# Reading the interface between a minibinder and a YbjQ family protein

The starting design is a 94-residue minibinder that lays two helices across a β-sheet of its target, a YbjQ family protein from a Tissierellia bacterium. Every structure and binding effect described here is computed, not measured.

Target sequence: MIFTKNPYDPELYEHMGLFFDSAVFTSSIQSDLAVLTKSFRTDNIEEYEAMMAKQYKKLYDKIQMKLEAQGCDGLFNTAFHTEVLYAGTILLYVSGDKVKRL

Starting design: SEEEEKKLFEELLEAVPYMMELAEKVAEAMEGDPNEKEVVQLLYRIFALLVRGSLNMKKVMEKFEKIVEEFLEMYKKNGEAAVKELKRIVKELQ

Folding the sequences together gives this model.
């Protein structure tokens, strides 16, 4: 399964349509950062980044399962977006072009 | 409180599949339109802004559903105007 921000080559791939998916999560780390905005610490940033990486991986694993079930070989032109909804709660969403090898 | 935050998150988890279902209807109606990806991104943005503006998920979903329904009706008549209206809504909610 190929995931890339790059466009696909139409001589190598068939476009299968737009794909998008999302996940929401809440975190005490994010809530703690929102409370401590006046005295932000570097180690809290590293914990936040690790949490975000974990949540992105979970979303990609879900997307891979969905794309495999649809008979797709990849997702091209991927775009990631993160929205803070309220303290500690984040919406992740991903979009891209579903493709199948010609 | 911790209990209120948990209930709010559970309501959000129930709302997200409905938001996705509505976004999928829009994407299907716009299949092949070069603006399809942008419109889907605008819908995600609108959902997030509505949640930020209200912690009542029922009200959020009612407003989101109405925006989607009005977009679909307008899109049938004038797709360019429909996209411009979504952009206006995002600007208004910011």
């Amino acid at each position: 399964m190929i995931f890339t921000k790059n466009p696909y080559d139409p001589e190598l791939y068939e476009h299968m349509g737009l794909f998008f998916d999302s996940a929401v999560f809440t975190s005490s780390i994010q809530s703690d950062l929102a409370v401590l905005t006046k005295s932000f610490r570097t180690d809290n940033i590293e914990e936040y980044e690790a949490m975000m990486a974990k949540q992105y991986k979970k979303l990609y694993d879900k997307i891979q399962m969905k794309l495999e079930a649809q008979g797709c070989d990849g997702l091209f032109n991927t775009a990631f977006h993160t929205e803070v909804l309220y303290a500690g709660t984040i919406l992740l969403y991903v979009s891209g072009d579903k493709v199948k090898r010609l | 409180s911790e209990e209120e935050e948990k209930k709010l998150f559970e309501e959000l988890l129930e709302a997200v599949p409905y938001m996705m279902e509505l976004a999928e209807k829009v994407a299907e109606a716009m299949e092949g339109d070069p603006n399809e990806k942008e419109v889907v991104q605008l819908l995600y943005r609108i959902f997030a802004l509505l949640v930020r503006g209200s912690l009542n998920m029922k009200k959020v979903m009612e407003k989101f559903e109405k925006i989607v329904e009005e977009f679909l009706e307008m899109y049938k008549k004038n797709g360019e105007a429909a996209v411009k209206e979504l952009k206006r809504i995002v600007k208004e909610l910011q």

The binder's first helix runs along the target's Phe20 and Val24, with binder Phe9 also reaching Phe25, Thr26 and Thr89. The second helix crosses from the target's Leu18, past Tyr93 and Glu83, to Leu85 and Tyr86. Each design is made from the best design so far and compared with it.

## Valine in place of Glu24, asparagine in place of Lys37

Binder Glu24, in the first helix, rests on the target's Phe20. Lys37, in the second, touches the target's Leu18 and hydrogen-bonds to the Asn77 backbone. What do two shorter side chains do?

Prediction: The design is far inferior by the score, and both changes are dropped. It has no reliable placement on the target, so its contacts cannot be read. Either replacement may lack the necessary reach.

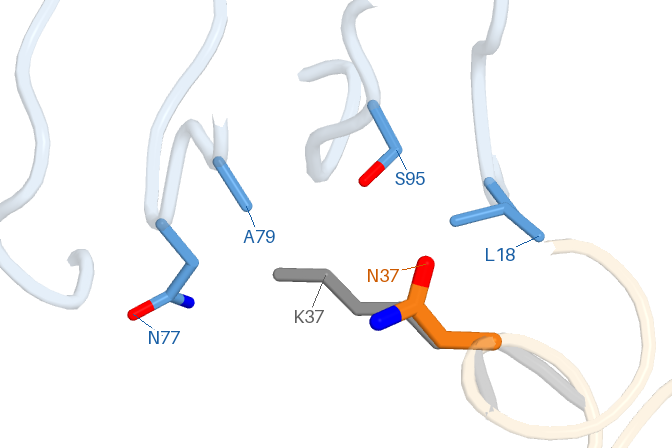
Asparagine in place of Lys37 (old side chain gray, new orange), overlaid on the earlier pose near target Leu18, Asn77 and Ser95 (blue). The close-ups each come from a single predicted structure, whose polar contacts are dashed; the discussion ignores those that don't recur across predictions.

## Isoleucine in place of Val40, arginine in place of Gln41

In the binder's second helix, Val40 sits against the target's Leu18 and Phe20, while Gln41 grazes Ala79, His81, Tyr93 and Ser95. How does the pair fare when enlarged?

Prediction: It underperforms heavily in silico and is discarded. The binding geometry is uncertain. Crowding against the sheet is plausible, though neither change is tested alone.

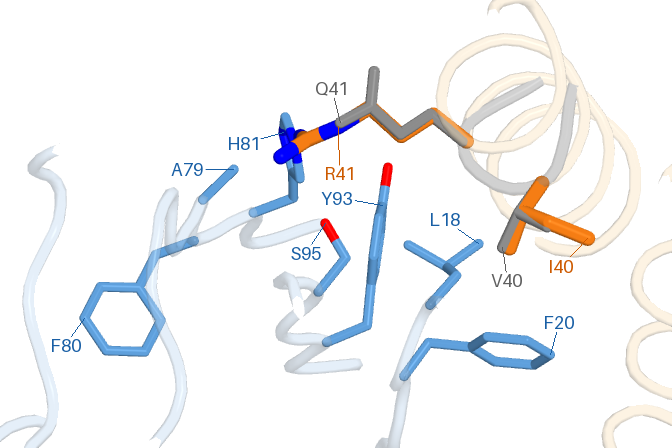
Isoleucine at 40 and arginine at 41, overlaid on the earlier pose near target Leu18, Phe20 and His81.

## Histidine in place of Tyr44, glycine in place of Ala48

Midway along the second helix, binder Tyr44 contacts the target's Phe20, Ser22 and Tyr93, and Ala48 meets Glu83. What follows from shrinking both?

Prediction: A much weaker binder is expected, so the starting design stays. His44 keeps the target's Phe20 and Tyr93 but loses Ser22, and Gly48 only brushes Leu85. A smaller, more polar ring probably fills this space less well, and glycine may loosen the helix.

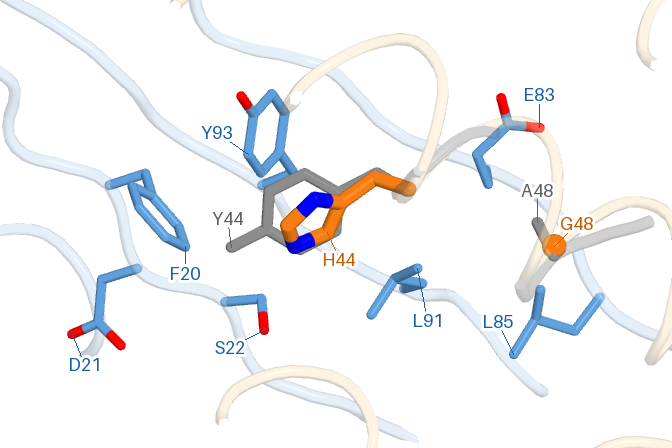
Histidine at 44 and glycine at 48, with target Phe20, Ser22, Glu83 and Tyr93.

## Glutamine in place of Ala23, glutamate in place of Arg45

Binder Ala23 touches the target's Phe20 from the first helix, and Arg45 forms a salt bridge to Glu83 from the second. What is the effect of a polar group at one and a reversed charge at the other?

Prediction: By the score this design is greatly inferior and is set aside. No dependable complex emerges. Glu45 would likely repel the target's Glu83, although the glutamine may also contribute.

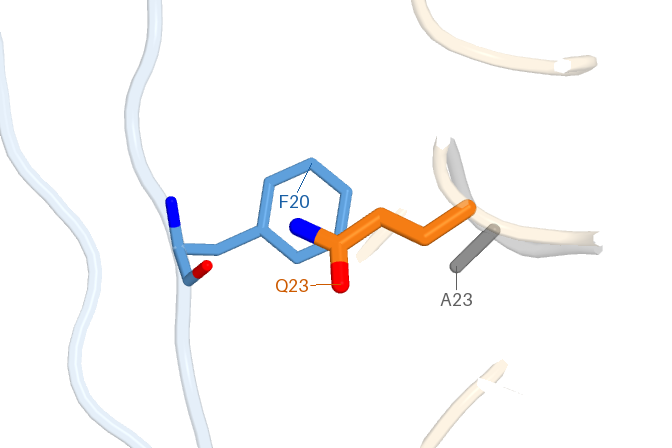
Glutamine in place of Ala23, overlaid on the earlier pose beside target Phe20.

## Tryptophan in place of Leu12 and of Val51

Binder Leu12, in the first helix, lies among the target's Val24, Leu85 and Tyr86. Val51, in the second, also touches Tyr86. How do two large rings fare here?

Prediction: The design underperforms by a wide margin in silico, and neither ring is kept. Its position on the target is unresolved. Two tryptophans may be more than this shared patch can hold.

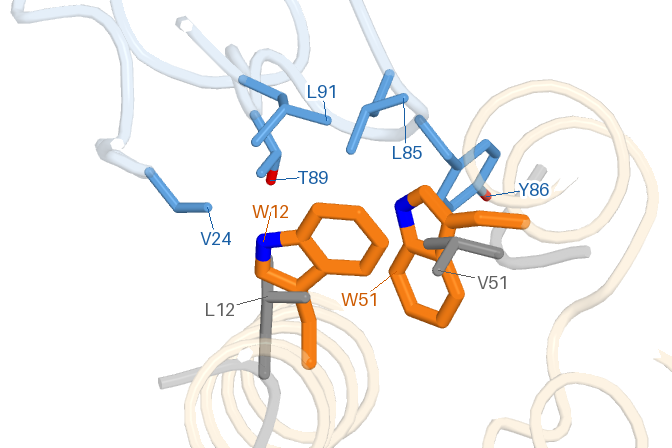
Tryptophans at 12 and 51, near target Val24, Leu85 and Tyr86.

## Isoleucine in place of Leu12, phenylalanine in place of Glu24

Both changes lie in the binder's first helix, where Leu12 meets the target's Val24, Leu85 and Tyr86, and Glu24 meets Phe20. What do these hydrophobic replacements do?

Prediction: Binding is expected to be much weaker, and both are dropped. Without a trustworthy pose, the cause stays open. Isoleucine branches closer to the backbone than leucine and may fit differently.

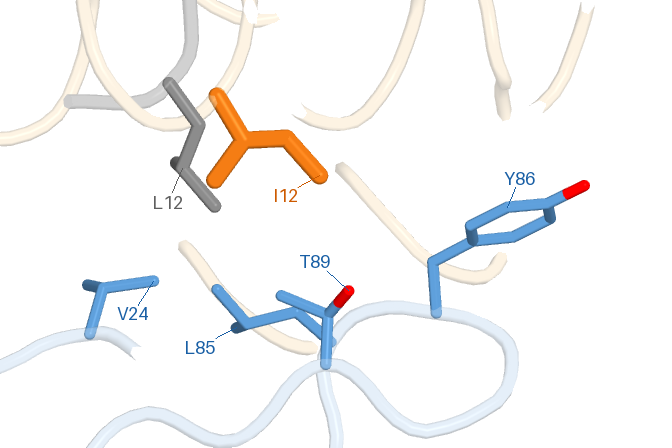
Isoleucine in place of Leu12, near target Val24, Leu85 and Tyr86.

## Arginine in place of Leu8, valine in place of Glu36

Binder Leu8, early in the first helix, leans on the target's Tyr86. Glu36, early in the second, leans on Leu18. What happens when one gains a charge and the other loses one?

Prediction: The design is inferior by the score and is not kept. Both new residues retain their partners, and binder Lys37 gains a salt bridge to the target's Asp97. However, binder Met20, Ala23 and Glu24 all lose the target's Phe20, which may outweigh that gain.

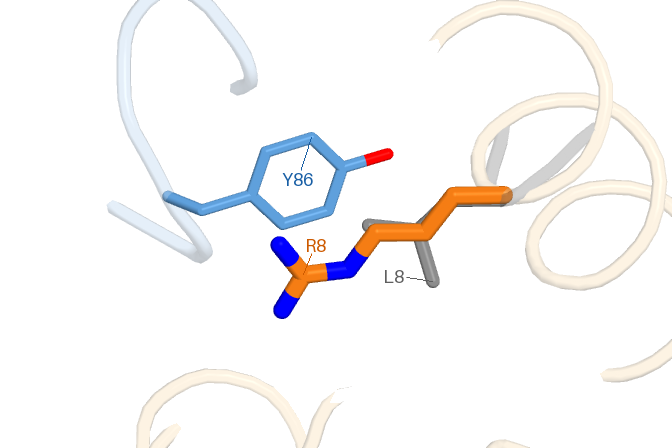
Arginine in place of Leu8, beside target Tyr86.

## Glutamine in place of Lys37

Binder Lys37 touches the target's Leu18 and hydrogen-bonds to the Asn77 backbone. How does a neutral amide compare?

Prediction: It outperforms the starting design in silico and becomes the best design so far. Gln37 keeps both interactions and adds packing and a hydrogen bond with the target's Ser95, to which binder Gln41 now also bonds. An amide can both donate and accept hydrogen bonds, which probably suits this polar patch.

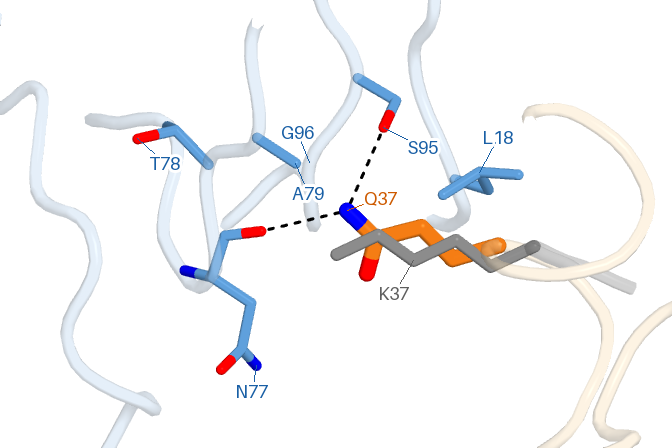
Glutamine in place of Lys37, with target Leu18, Asn77 and Ser95.

## Methionine in place of Leu12, tryptophan in place of Ala48

Binder Leu12 contacts the target's Val24, Leu85 and Tyr86, and Ala48 sits against Glu83. What comes of a flexible chain at the first site and a bulky ring at the second?

Prediction: The result is far inferior by the score, so the Gln37 design stands. The model cannot settle on a complex. Tryptophan may overfill the space that alanine occupies, but methionine's share is unknown.

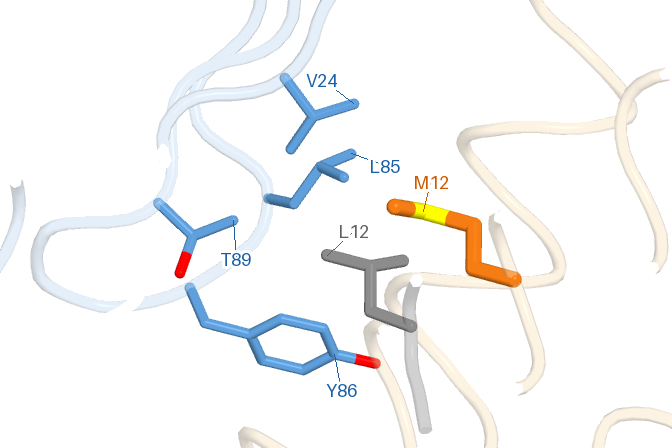
Methionine in place of Leu12, near target Val24, Leu85 and Tyr86.

## Valine in place of Glu36, threonine in place of Gln37

Both binder residues touch the target's Leu18, and Gln37 hydrogen-bonds to Ser95 and the Asn77 backbone. How do short, branched side chains perform?

Prediction: They are expected to make a much weaker binder and are discarded. Val36 keeps the target's Leu18, but Thr37 only skims Leu18 and Ser95, apparently too short for the hydrogen bonds. Binder Gln41 gains a bond to the target's His81, yet binder Ala23 and Glu24 lose Phe20, and Val40 loses Leu18.

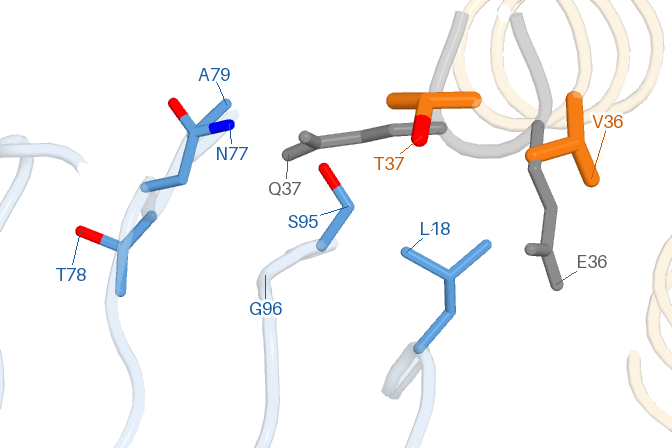
Valine at 36 and threonine at 37, with target Leu18, Asn77 and Ser95.

## Glutamate in place of Val16

From the first helix, binder Val16 lightly touches the target's Ser22 and Val24. What does an acidic side chain do here?

Prediction: In silico it underperforms badly and is dropped. Glu16 packs against the target's Val24 and hydrogen-bonds to its Ser22 and Ala23 backbone. Elsewhere, binder Arg45 loses packing with the target's Glu83, and Leu55 with Tyr86. The new bonds probably fail to repay the cost of partly burying a charge.

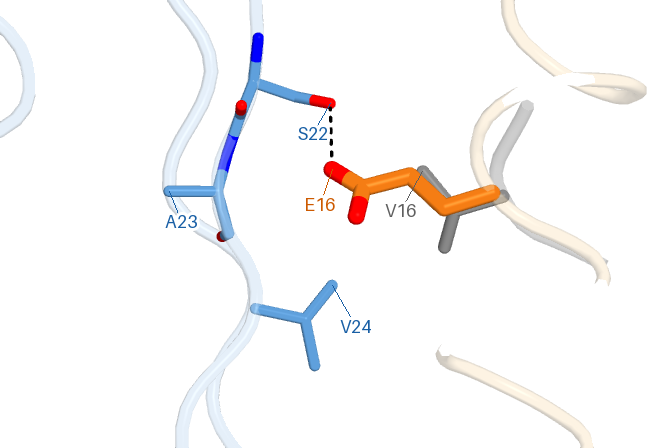
Glutamate in place of Val16, with target Ser22, Ala23 and Val24.

## Glutamine in place of Phe47

Binder Phe47, in the second helix, makes only slight contact with the target's Leu91. What follows from making it polar?

Prediction: A far weaker binder is expected, with no credible pose, and phenylalanine stays. So slight a contact does not explain the loss. The ring may instead support the packing of the binder's own helices.

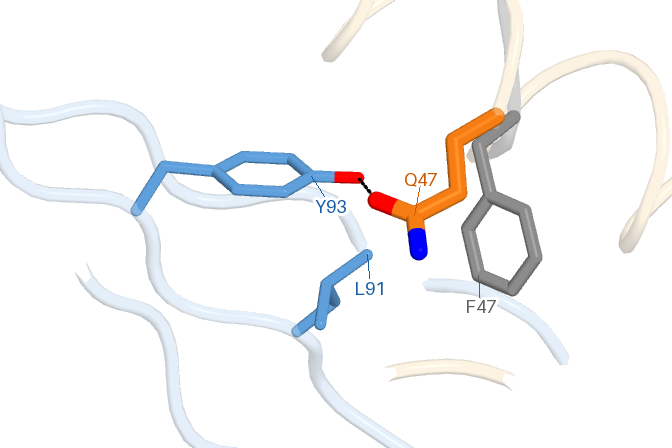
Glutamine in place of Phe47, near target Leu91 and Tyr93.

## Tyrosine in place of Arg52, isoleucine in place of Leu55

In the best design so far, binder Arg52 forms a salt bridge with the target's Glu83, hydrogen-bonds to the Val84 backbone and touches Leu85. Leu55, in the loop after the second helix, touches Tyr86. How do the replacements compare?

Prediction: They are greatly inferior by the score and are not kept. Tyr52 merely grazes the target's Val84 and Leu85, and Ile55 has no consistent partner. Losing arginine's charge pairing and backbone bond likely accounts for part of the drop.

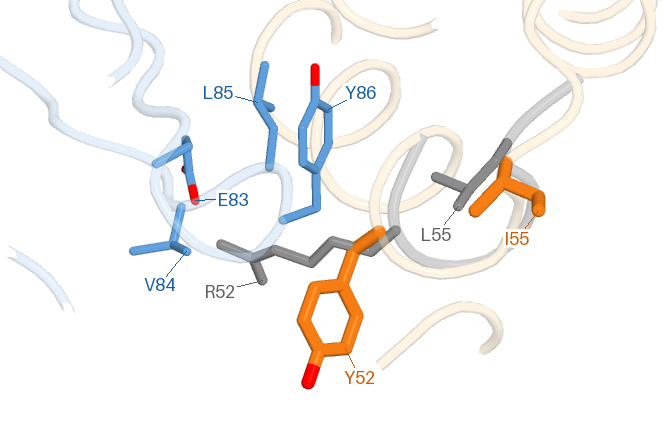
Tyrosine at 52 and isoleucine at 55, with target Glu83, Val84, Leu85 and Tyr86.

## Histidine in place of Tyr44, lysine in place of Ala48

Binder Tyr44 spans the target's Phe20, Ser22 and Tyr93, while Ala48 faces Glu83. What happens with a smaller ring and a positive charge near that glutamate?

Prediction: The design underperforms severely in silico and is set aside. Its docking is too uncertain to show any salt bridge. Histidine may again fill position 44 poorly, and lysine may be too long for 48.

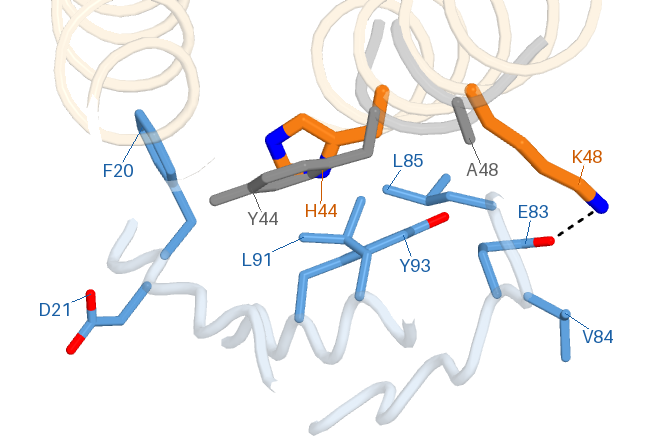
Histidine at 44 and lysine at 48, near target Phe20, Glu83 and Tyr93.

## Methionine in place of Ala23, threonine in place of Tyr44

Binder Ala23 and Tyr44 meet the target's Phe20 from different helices, with Tyr44 also reaching Ser22 and Tyr93. What if one grows while the other shrinks?

Prediction: Much weaker binding is expected, and both changes are dropped. No convincing arrangement is found. Removing the ring plausibly leaves a gap that methionine cannot fill.

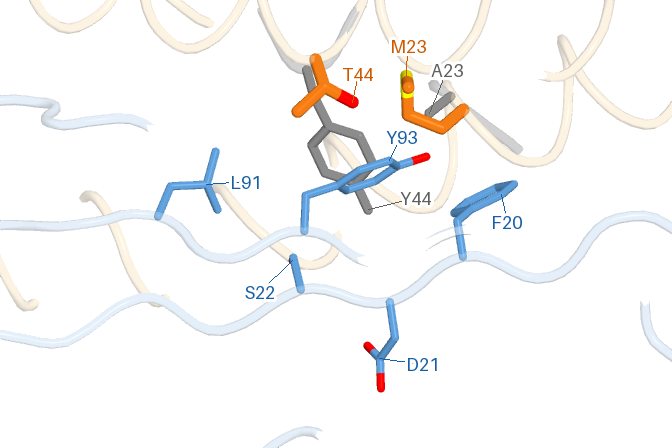
Methionine at 23 and threonine at 44, near target Phe20, Ser22 and Tyr93.

## Arginine in place of Leu8, phenylalanine in place of Tyr44

Binder Leu8 touches the target's Tyr86, and Tyr44 contacts Phe20, Ser22 and Tyr93. What do an added charge and a removed hydroxyl do together?

Prediction: This design is superior by the score, and both changes join Gln37 in the best design so far. Arg8 and Phe44 keep the same partners, while binder Leu12 and Leu55 lose the target's Tyr86, so the contacts do not explain the gain. Phenylalanine may suit the aromatic surroundings by keeping the ring without a polar tip. Neither change is isolated, and Arg8 also appears in an earlier, inferior design.

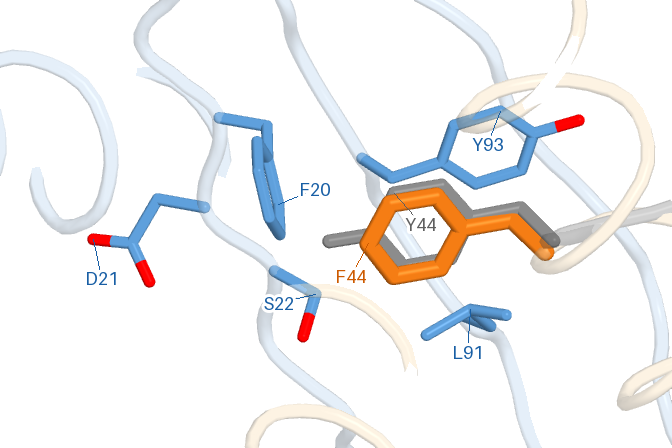
Phenylalanine in place of Tyr44, with target Phe20, Ser22 and Tyr93.

## Leucine in place of Ala23, serine in place of Ala27

These binder alanines, a turn apart in the first helix, both touch the target's Phe20. How do a larger hydrophobic group and a small hydroxyl fare?

Prediction: The pair outperforms the best design so far in silico and is carried forward. Both residues keep the target's Phe20. Binder Gln41 gains packing with Ala79 and hydrogen bonds to its backbone and to His81, while Arg52 stops packing against Leu85. Leucine may cover the Phe20 ring more fully, though the credit cannot be divided.

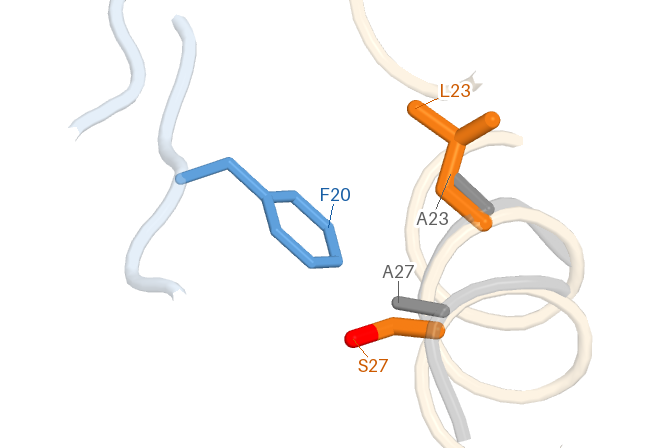
Leucine at 23 and serine at 27, beside target Phe20.

## The resulting design

The best design overall carries Arg8, Leu23, Ser27, Gln37 and Phe44. It is far superior to the start by the score, and its interface is modelled with confidence.

Final design: SEEEEKKRFEELLEAVPYMMELLEKVSEAMEGDPNEQEVVQLLFRIFALLVRGSLNMKKVMEKFEKIVEEFLEMYKKNGEAAVKELKRIVKELQ

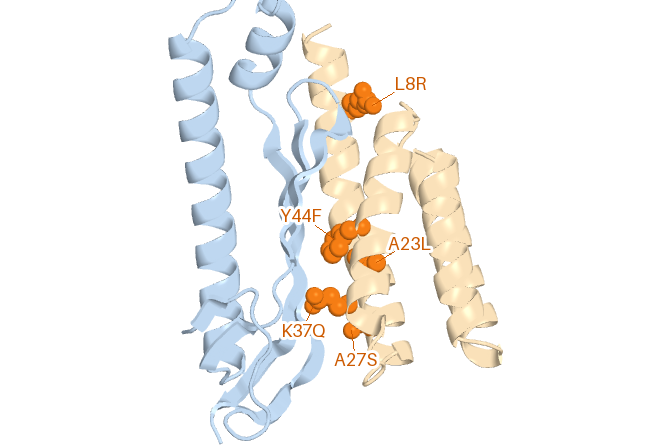
The final complex, with the target pale blue, the binder pale orange and the changed side chains as orange spheres.

## What this target wants from a binder

The predictions favor largely hydrophobic cover for the target's Phe20, centred on a six-membered aromatic ring at binder position 44 that also reaches Ser22 and Tyr93. Binder Met20, Leu23 and Val40 surround it, with Glu24 and Ser27 completing the patch. Binder Phe9, Leu12, Leu13 and Val16 supply nonpolar cover for the target's Val24, while Arg8 and Val51 meet Tyr86.

Among polar contacts, the predictions favor glutamines at binder positions 37 and 41, which bond to the target's Ser95, His81 and nearby backbone. They also favor keeping arginines at 45 and 52 opposite the target's Glu83, with a small alanine at 48 between them.

The clearest things to avoid, each tested alone, are glutamate at binder position 16 and glutamine in place of Phe47. Paired changes argue more tentatively against short side chains at 37, histidine or threonine at 44, an acid at 45, and replacing Leu12, Ala48 or Arg52.